Antibody variants against a molybdopterin synthase sulfur carrier subunit

The surface this antibody covers is made of strands and their adjoining loops, a little of a helix, and a C-terminal tail ending in two glycines. It belongs to the molybdopterin synthase sulfur carrier subunit from Acidobacteriota. All structures and outcomes here are computed predictions, so experiments might show different effects on binding.

The target sequence is: MTAKILTFSCQGDTTILEYDPATADMDEVNRVVAEYEAKTGAQPFDVATGERIEKITREQNEVLMVHPIAGG

The starting antibody Fv is: VH: QVQLVQSGAEVKKPGSSVKVSCKASGYRFVFYLINWVRQAPGQGLEYLGIIDLLQDRINYNEKFKGRVTITADKSTSTAYMELSSLRSEDTAVYYCARINEPYVPGSEYESVWGQGTMVTVSS VL: DVVMTQSPLSLPVTLGQPASISCRSSQSLVDELFGTLLYWFQQRPGQSPRRLIYQVSNRDSGVPDRFSGSGSGTDFTLKISRVEAEDVGVYYCMQGSDLPITFGQGTKLEIK

A model of the two together, with the target as the first chain:
């Protein structure tokens, strides 16, 4: 089973990271996400719930890094 | 199929308020922005505001600030626009529209407009 | 606010001939992450608007290939290679780069 960290841009959707949520090092997953957030300003959202999340856990299957509304 | 269905036409007196509903179906409501746009008879398109349902943010056109209120009910997939202190120049067709890029990858890119709601303000 | 200026505002065209509509923005519409957020809409008489073009040059599903968009930065063009009777209506450019969203004044296309 594969979990994904995704983003969406003018180049289409992009998988930032794929991992097995049962076995992955979640500290490393969160480090990758934090690094992306620091570089881009995008924030993580749980795709299943549509809610902003602070920390990625093994419960998420898809996480979307969301940039602010263009122009705003 | 993806649809935005609006409430029916209204005739209002000056000084009153109108609330137009916009029911979405056929897609994941929270992952799209909803715009409100109006068109006075024989005139162009005029933006009223936008609601970002994912990030819970609203932007209003400053021309209407204080008179326009945009809300949504995520449980019924329905957006609302209320215009208060109505004047004769507010007579227009009011549209809700999904016209921005979605937040969710792989979604359809087509725009969706409601059928329009005619609001007539007369004494 | 970003001002969107269309030219011409009235466009009589002979059937089968090309048509061109210009749209100019008061500031760049380029976004590093989301591209150039310039859109074209068509409104036929008595109908809701529909999107023709998104992000400068991409046609929406079901839009005939005689419609094309081009441009960059602040200057954009919608072209119709051969005008048909069904193309009668008003055309609007719109920018989504900066809030509030703003539209051009509209270009009324008519068959002469």
């Amino acid at each position: 089973m594969t979990a994904k960290i995704l983003t969406f841009s003018c180049q289409g959707d992009t998988t930032i990271l794929e991992y097995d949520p049962a076995t992955a090092d979640m500290d490393e997953v969160n480090r990758v996400v934090a690094e992306y957030e620091a570089k881009t300003g995008a924030q993580p959202f749980d795709v299943a719930t549509g809610e902003r999340i602070e920390k990625i856990t093994r419960e998420q299957n898809e996480v979307l890094m969301v940039h602010p509304i263009a122009g705003g | 199929q993806v649809q935005l269905v609006q409430s029916g036409a209204e005739v209002k007196k000056p000084g009153s308020s109108v609330k137009v509903s916009c029911k979405a179906s056929g897609y994941r409501f929270v992952f799209y922005l909803i715009n409100w746009v109006r068109q006075a008879p024989g005139q162009g398109l005029e933006y009223l505001g936008i609601i970002d349902l994912l990030q819970d943010r609203i932007n209003y056109n400053e021309k209407f600030k204080g008179r326009v209120t945009i809300t949504a009910d995520k449980s019924t997939s329905t957006a609302y626009m209320e215009l208060s202190s109505l004047r004769s120049e507010d007579t227009a067709v009011y549209y809700c529209a999904r016209i921005n890029e979605p937040y969710v990858p792989g979604s359809e890119y087509e725009s969706v407009w409601g059928q329009g709601t005619m609001v007539t303000v007369s004494s | 606010d970003v001002v969107m200026t269309q030219s011409p505002l009235s466009l009589p065209v002979t059937l089968g001939q090309p048509a061109s509509i210009s749209c100019r923005s008061s500031q760049s519409l380029v976004d590093e992450l989301f591209g150039t957020l310039l859109y074209w809409f068509q409104q036929r008489p008595g109908q809701s608007p529909r999107r023709l073009i998104y992000q400068v040059s991409n046609r929406d599903s079901g839009v005939p290939d005689r419609f094309s968009g081009s441009g960059s930065g602040t200057d954009f063009t919608l072209k119709i290679s051969r005008v048909e009777a069904e193309d009668v209506g008003v055309y609007y450019c719109m920018q989504g780069s900066d809030l509030p969203i703003t539209f051009g004044q509209g270009t009324k296309l008519e068959i002469k």

Numbering runs sequentially along each chain. Binder residues carry the prefix VH or VL, and each variant is compared with the working design, the best one so far.

What happens with VH R28L, in CDR-H1? Predicted binding is weaker. The arginine hydrogen-bonds to the backbone of target V47 and A48, something a leucine side chain cannot do. That is the likely cause, although the variant has no reliably modelled position on the target.

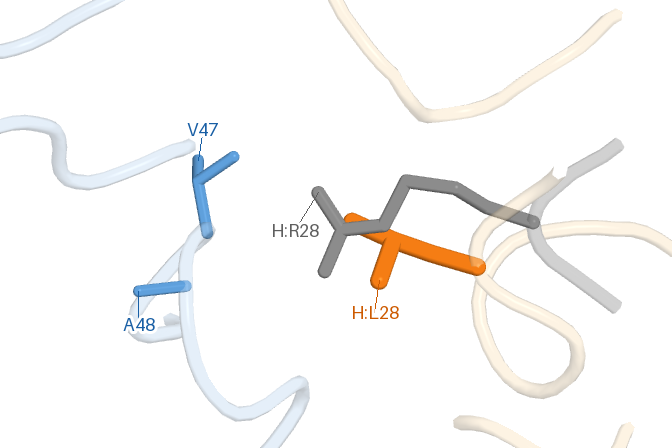
VH R28L is shown beside target V47 and A48, with the old side chain gray, the new one orange and target residues blue. The close-ups each come from a single predicted structure, whose polar contacts are dashed; only those that persist from model to model count as bonds in the text.

How does VL F34H fare in CDR-L1? It ranks higher and becomes the working design. Phenylalanine rests against target H67 and A70; histidine keeps the A70 contact and hydrogen-bonds to the backbone of target P68. A ring with a polar nitrogen seems to suit the tail's exposed backbone, even though VH D52 loosens against target I69.

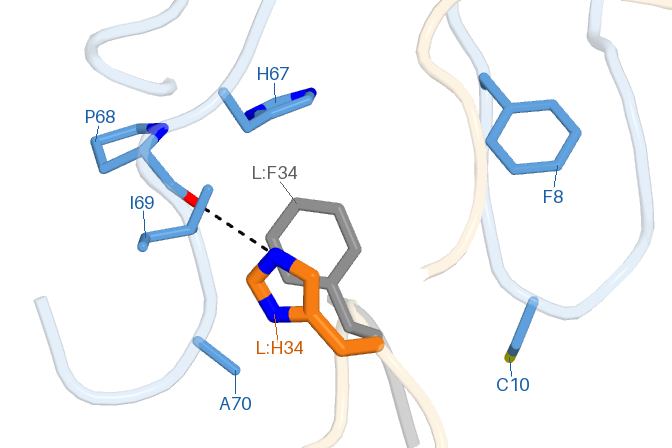
VL F34H is shown with target H67, P68, I69 and A70.

What about VL L37W, in the same loop? This substitution is predicted to be very damaging. Leucine only grazes target A70, and with tryptophan the complex cannot be placed with confidence. There may be no room for so large a ring, since a light contact need not mean an empty pocket.

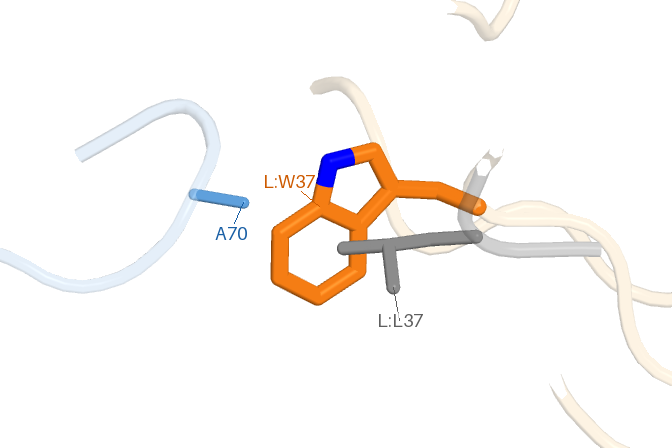
VL L37W, laid onto the earlier design's pose, is shown near target A70.

Where does VL L33S, also in CDR-L1, rank? It ranks lower. Leucine lies against target H67, whereas serine merely brushes target S9 and C10. In this working design, the lost packing probably goes uncompensated.

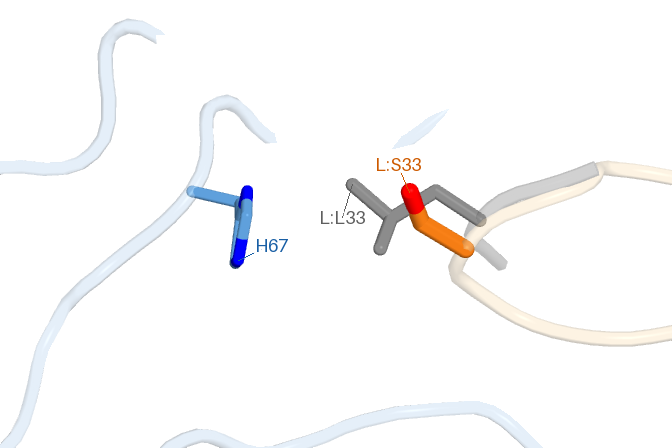
VL L33S is shown beside target H67.

Does VH L54I, in CDR-H2, make a difference? Predicted binding is much weaker. Leucine nestles against target F45, G50 and V66, a nonpolar patch on the strands, while the isoleucine variant has no dependable pose. The two side chains have the same atoms, so shape is the likely issue: isoleucine branches closer to the backbone.

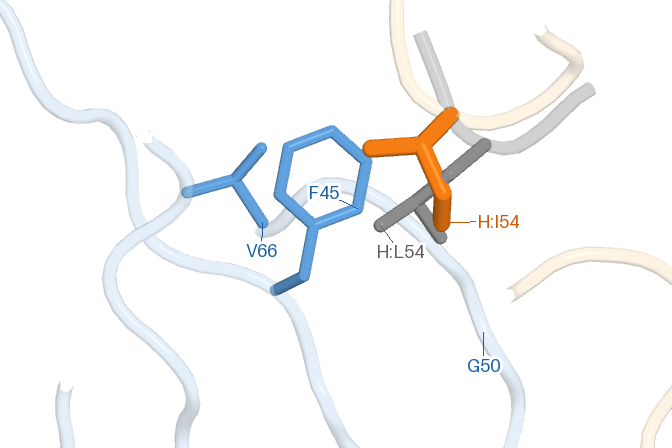
VH L54I is shown with target F45, G50 and V66.

What follows from VH V30T in CDR-H1? The variant ranks lower. Valine makes faint contact with target G50, and threonine keeps no consistent hold on the target. A hydroxyl may suit this spot less than a methyl, but so slight a contact explains little.

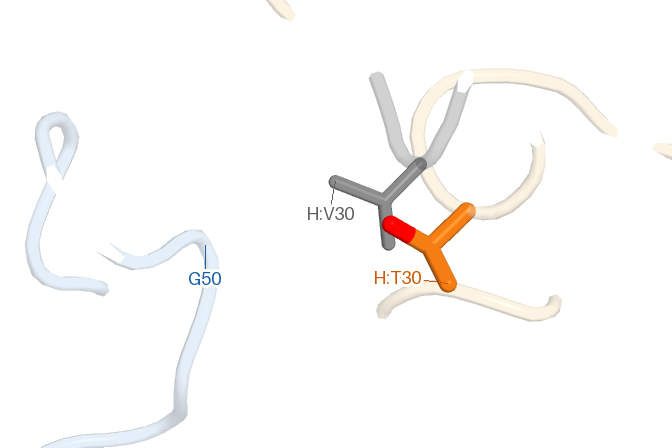
VH V30T is shown near target G50.

What does VH G106R do in CDR-H3? It is predicted to be advantageous and is carried forward. Glycine scarcely reaches target D13. Arginine hydrogen-bonds to the backbone of target S9 and C10, and its own backbone bonds to D13. The gain could come from the side chain's reach, from better seating of the loop, or from both.

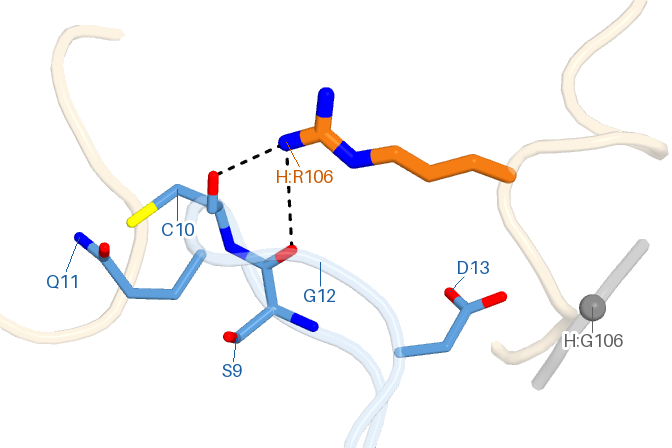
VH G106R is shown with target S9, C10 and D13, the old binder laid onto the new pose.

And VL S97L, in CDR-L3? Predicted binding is weaker. Both residues make the same backbone-to-backbone hydrogen bond with target G71, so the differences lie elsewhere. VH I50 gains packing against target G72, as do VH Y103 and VL H34 against target I69. However, VH Q55 loses its bond to the backbone of target H67, and VH R106 its bond to that of target S9. The larger side chain may shift the interface, trading polar contacts for less useful packing.

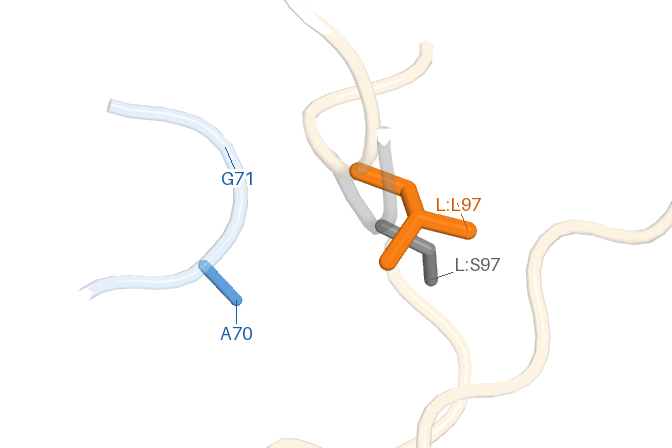
VL S97L is shown beside target A70 and G71.

How does the charge reversal VH R57E, in CDR-H2, turn out? Predicted binding is stronger, and the substitution joins the working design. Arginine has no lasting target contact, while glutamate lightly touches target I69, and VH R106 now settles against target G12 and D13. The benefit may be indirect, as the glutamate's own contact hardly accounts for it.

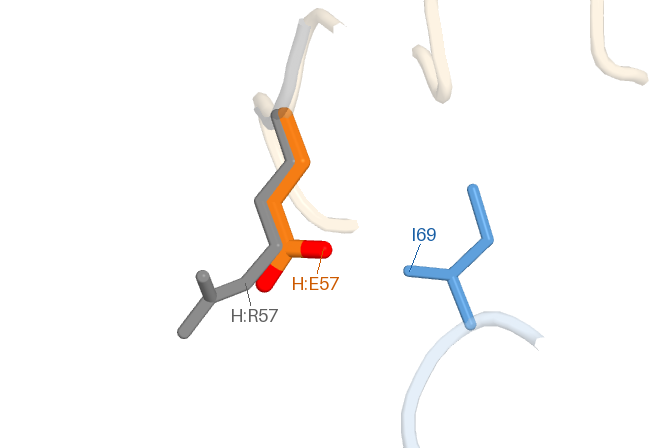
VH R57E is shown near target I69.

What comes of VH R106Q in CDR-H3? It is predicted to be tolerated, ranking about level, and arginine stays. Glutamine gives up the bonds to target S9 and C10 and the packing on G12 and D13, but keeps the bond from its backbone to D13. This suggests that the shared backbone bond, more than arginine's charge or reach, gives the advantage over glycine.

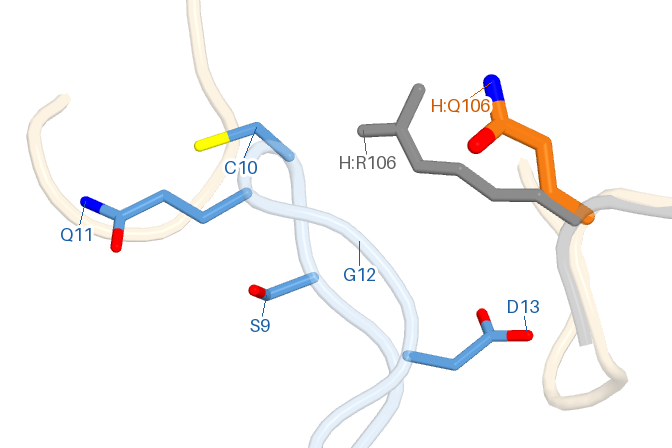
VH R106Q is shown with target S9, C10, G12 and D13.

Does VL D98T, in CDR-L3, move the ranking? It makes little difference, and the working design keeps aspartate. Either residue just skims target G71, so the negative charge seems to matter little at this edge of the interface.

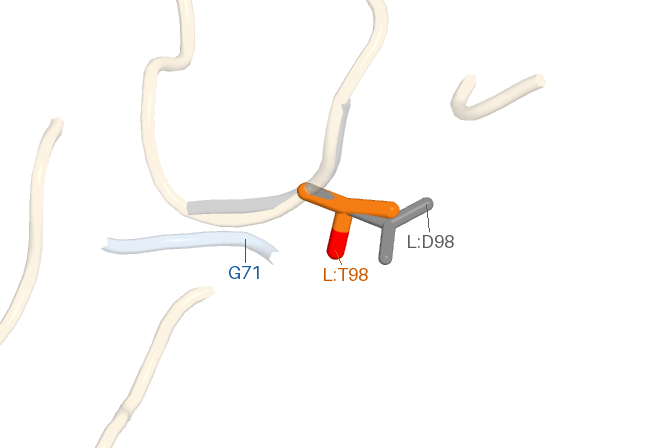
VL D98T is shown beside target G71.

What is the effect of VH L54W in CDR-H2? The variant ranks far lower. Leucine's fit against target F45, G50 and V66 gives way to a complex with no trustworthy arrangement. Tryptophan is probably too bulky, and together with isoleucine it suggests that being hydrophobic is not enough for this patch.

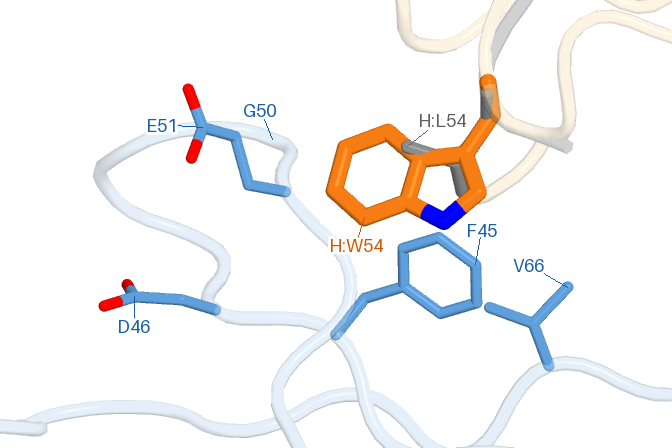
VH L54W, laid onto the earlier design's pose, is shown with target F45, G50 and V66.

How does VL L33S fare now that VH R106 and VH E57 are in place? Predicted binding is about unchanged, and leucine is retained. Here leucine only brushes target S9, C10, T40 and H67, while serine sits against H67. The earlier penalty came with a loss of H67 packing, so the cost of this substitution appears to depend on how the rest of the binder seats CDR-L1.

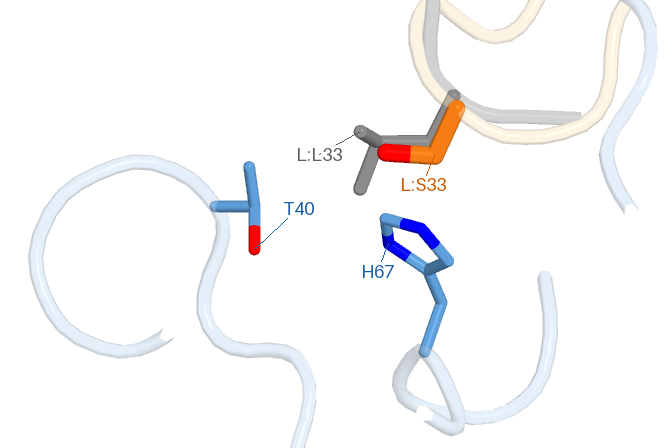
VL L33S is shown with target T40 and H67.

What about VH D52G, in CDR-H2? It is predicted to be severely damaging. Aspartate has only a marginal contact with target I69, and glycine has no stable one. Nearby, VH Q55 gains contact with target F45, and VH E57 meets target P68 and bonds to the backbone of I69. Yet VH R106 loses its bonds to target C10 and D13 and its packing on G12. Aspartate may hold CDR-H2 in a shape that lets CDR-H3 engage at the same time.

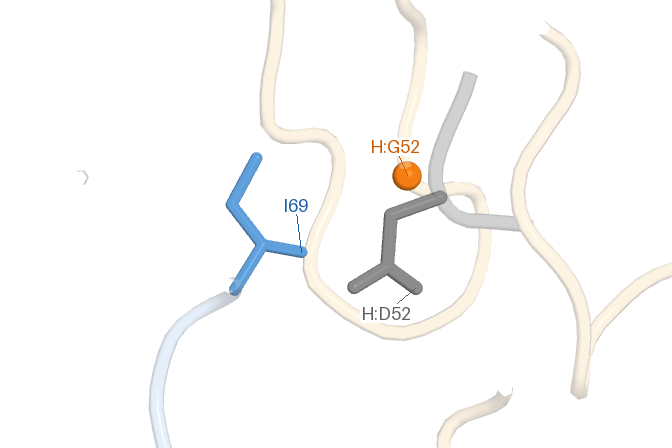
VH D52G is shown near target I69.

How does VH R28M compare, in CDR-H1? Predicted binding is far weaker. Methionine is long and flexible, but it loses the bonds to the backbone of target V47 and A48 and finds no settled contact in their place. VH R106 also loses its bond to target S9 and its packing on G12 and D13, which suggests that the effect spreads across the interface.

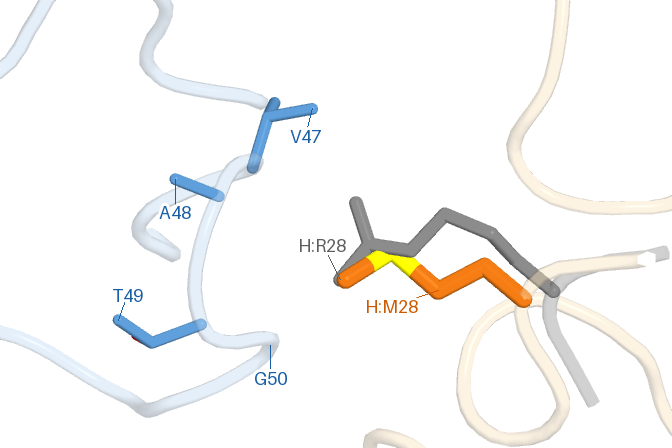
VH R28M is shown with target V47, A48, T49 and G50.

And VH R28V, at the same position? It ranks much lower. Valine's short, nonpolar side chain cannot replace the bonds to target V47 and A48, and the variant's placement is uncertain. Leucine, methionine and valine all lack a side-chain hydrogen-bond donor, which is probably what this target loop needs.

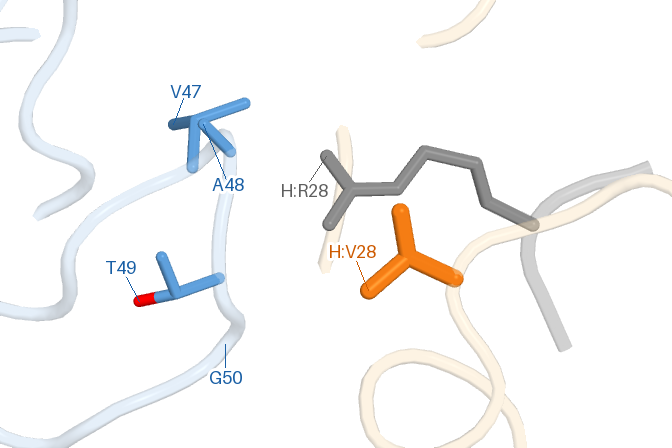
VH R28V is shown with target V47, A48, T49 and G50.

The best design overall carries VL F34H, VH G106R and VH R57E. It ranks far higher than the start, and its interface is predicted with moderate confidence.

Its sequence is: VH: QVQLVQSGAEVKKPGSSVKVSCKASGYRFVFYLINWVRQAPGQGLEYLGIIDLLQDEINYNEKFKGRVTITADKSTSTAYMELSSLRSEDTAVYYCARINEPYVPRSEYESVWGQGTMVTVSS VL: DVVMTQSPLSLPVTLGQPASISCRSSQSLVDELHGTLLYWFQQRPGQSPRRLIYQVSNRDSGVPDRFSGSGSGTDFTLKISRVEAEDVGVYYCMQGSDLPITFGQGTKLEIK

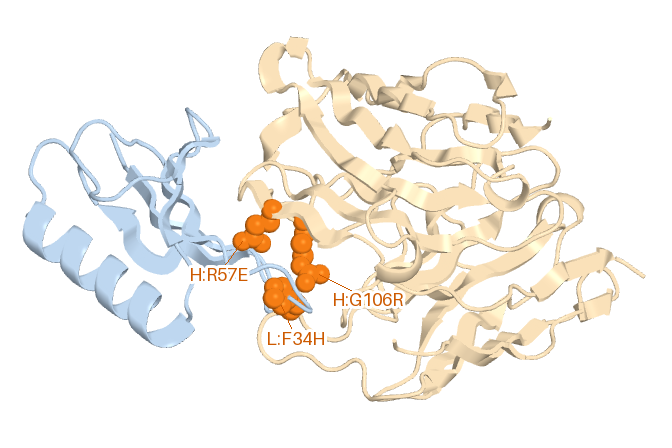
The whole final complex is shown with the target pale blue, the binder pale orange and the side chains that differ from the start as orange spheres.

What, then, does this target want from a binder? The predictions favor hydrogen bonds to its exposed backbone, arranged around a closely fitted nonpolar patch. Those bonds come from arginine at VH 28 to target V47 and A48, histidine at VL 34 to target P68, glutamine at VH 55 to target H67, and the backbone of VL S97 to target G71. At VH 106, arginine ranks above glycine and glutamine does about as well, both bonding through their backbone to target D13. The patch at target F45, G50 and V66 favors leucine at VH 54, flanked by the aromatic VH F31 and VH Y103. At the margins, the predictions favor aspartate over glycine at VH 52, glutamate over arginine at VH 57, and valine over threonine at VH 30.

They disfavor nonpolar replacements at VH 28, isoleucine or tryptophan at VH 54, and added bulk at VL 37 or VL 97. Threonine is tolerated at VL 98, while leucine is the safer choice at VL 33, where the predicted cost of serine depends on the rest of the design.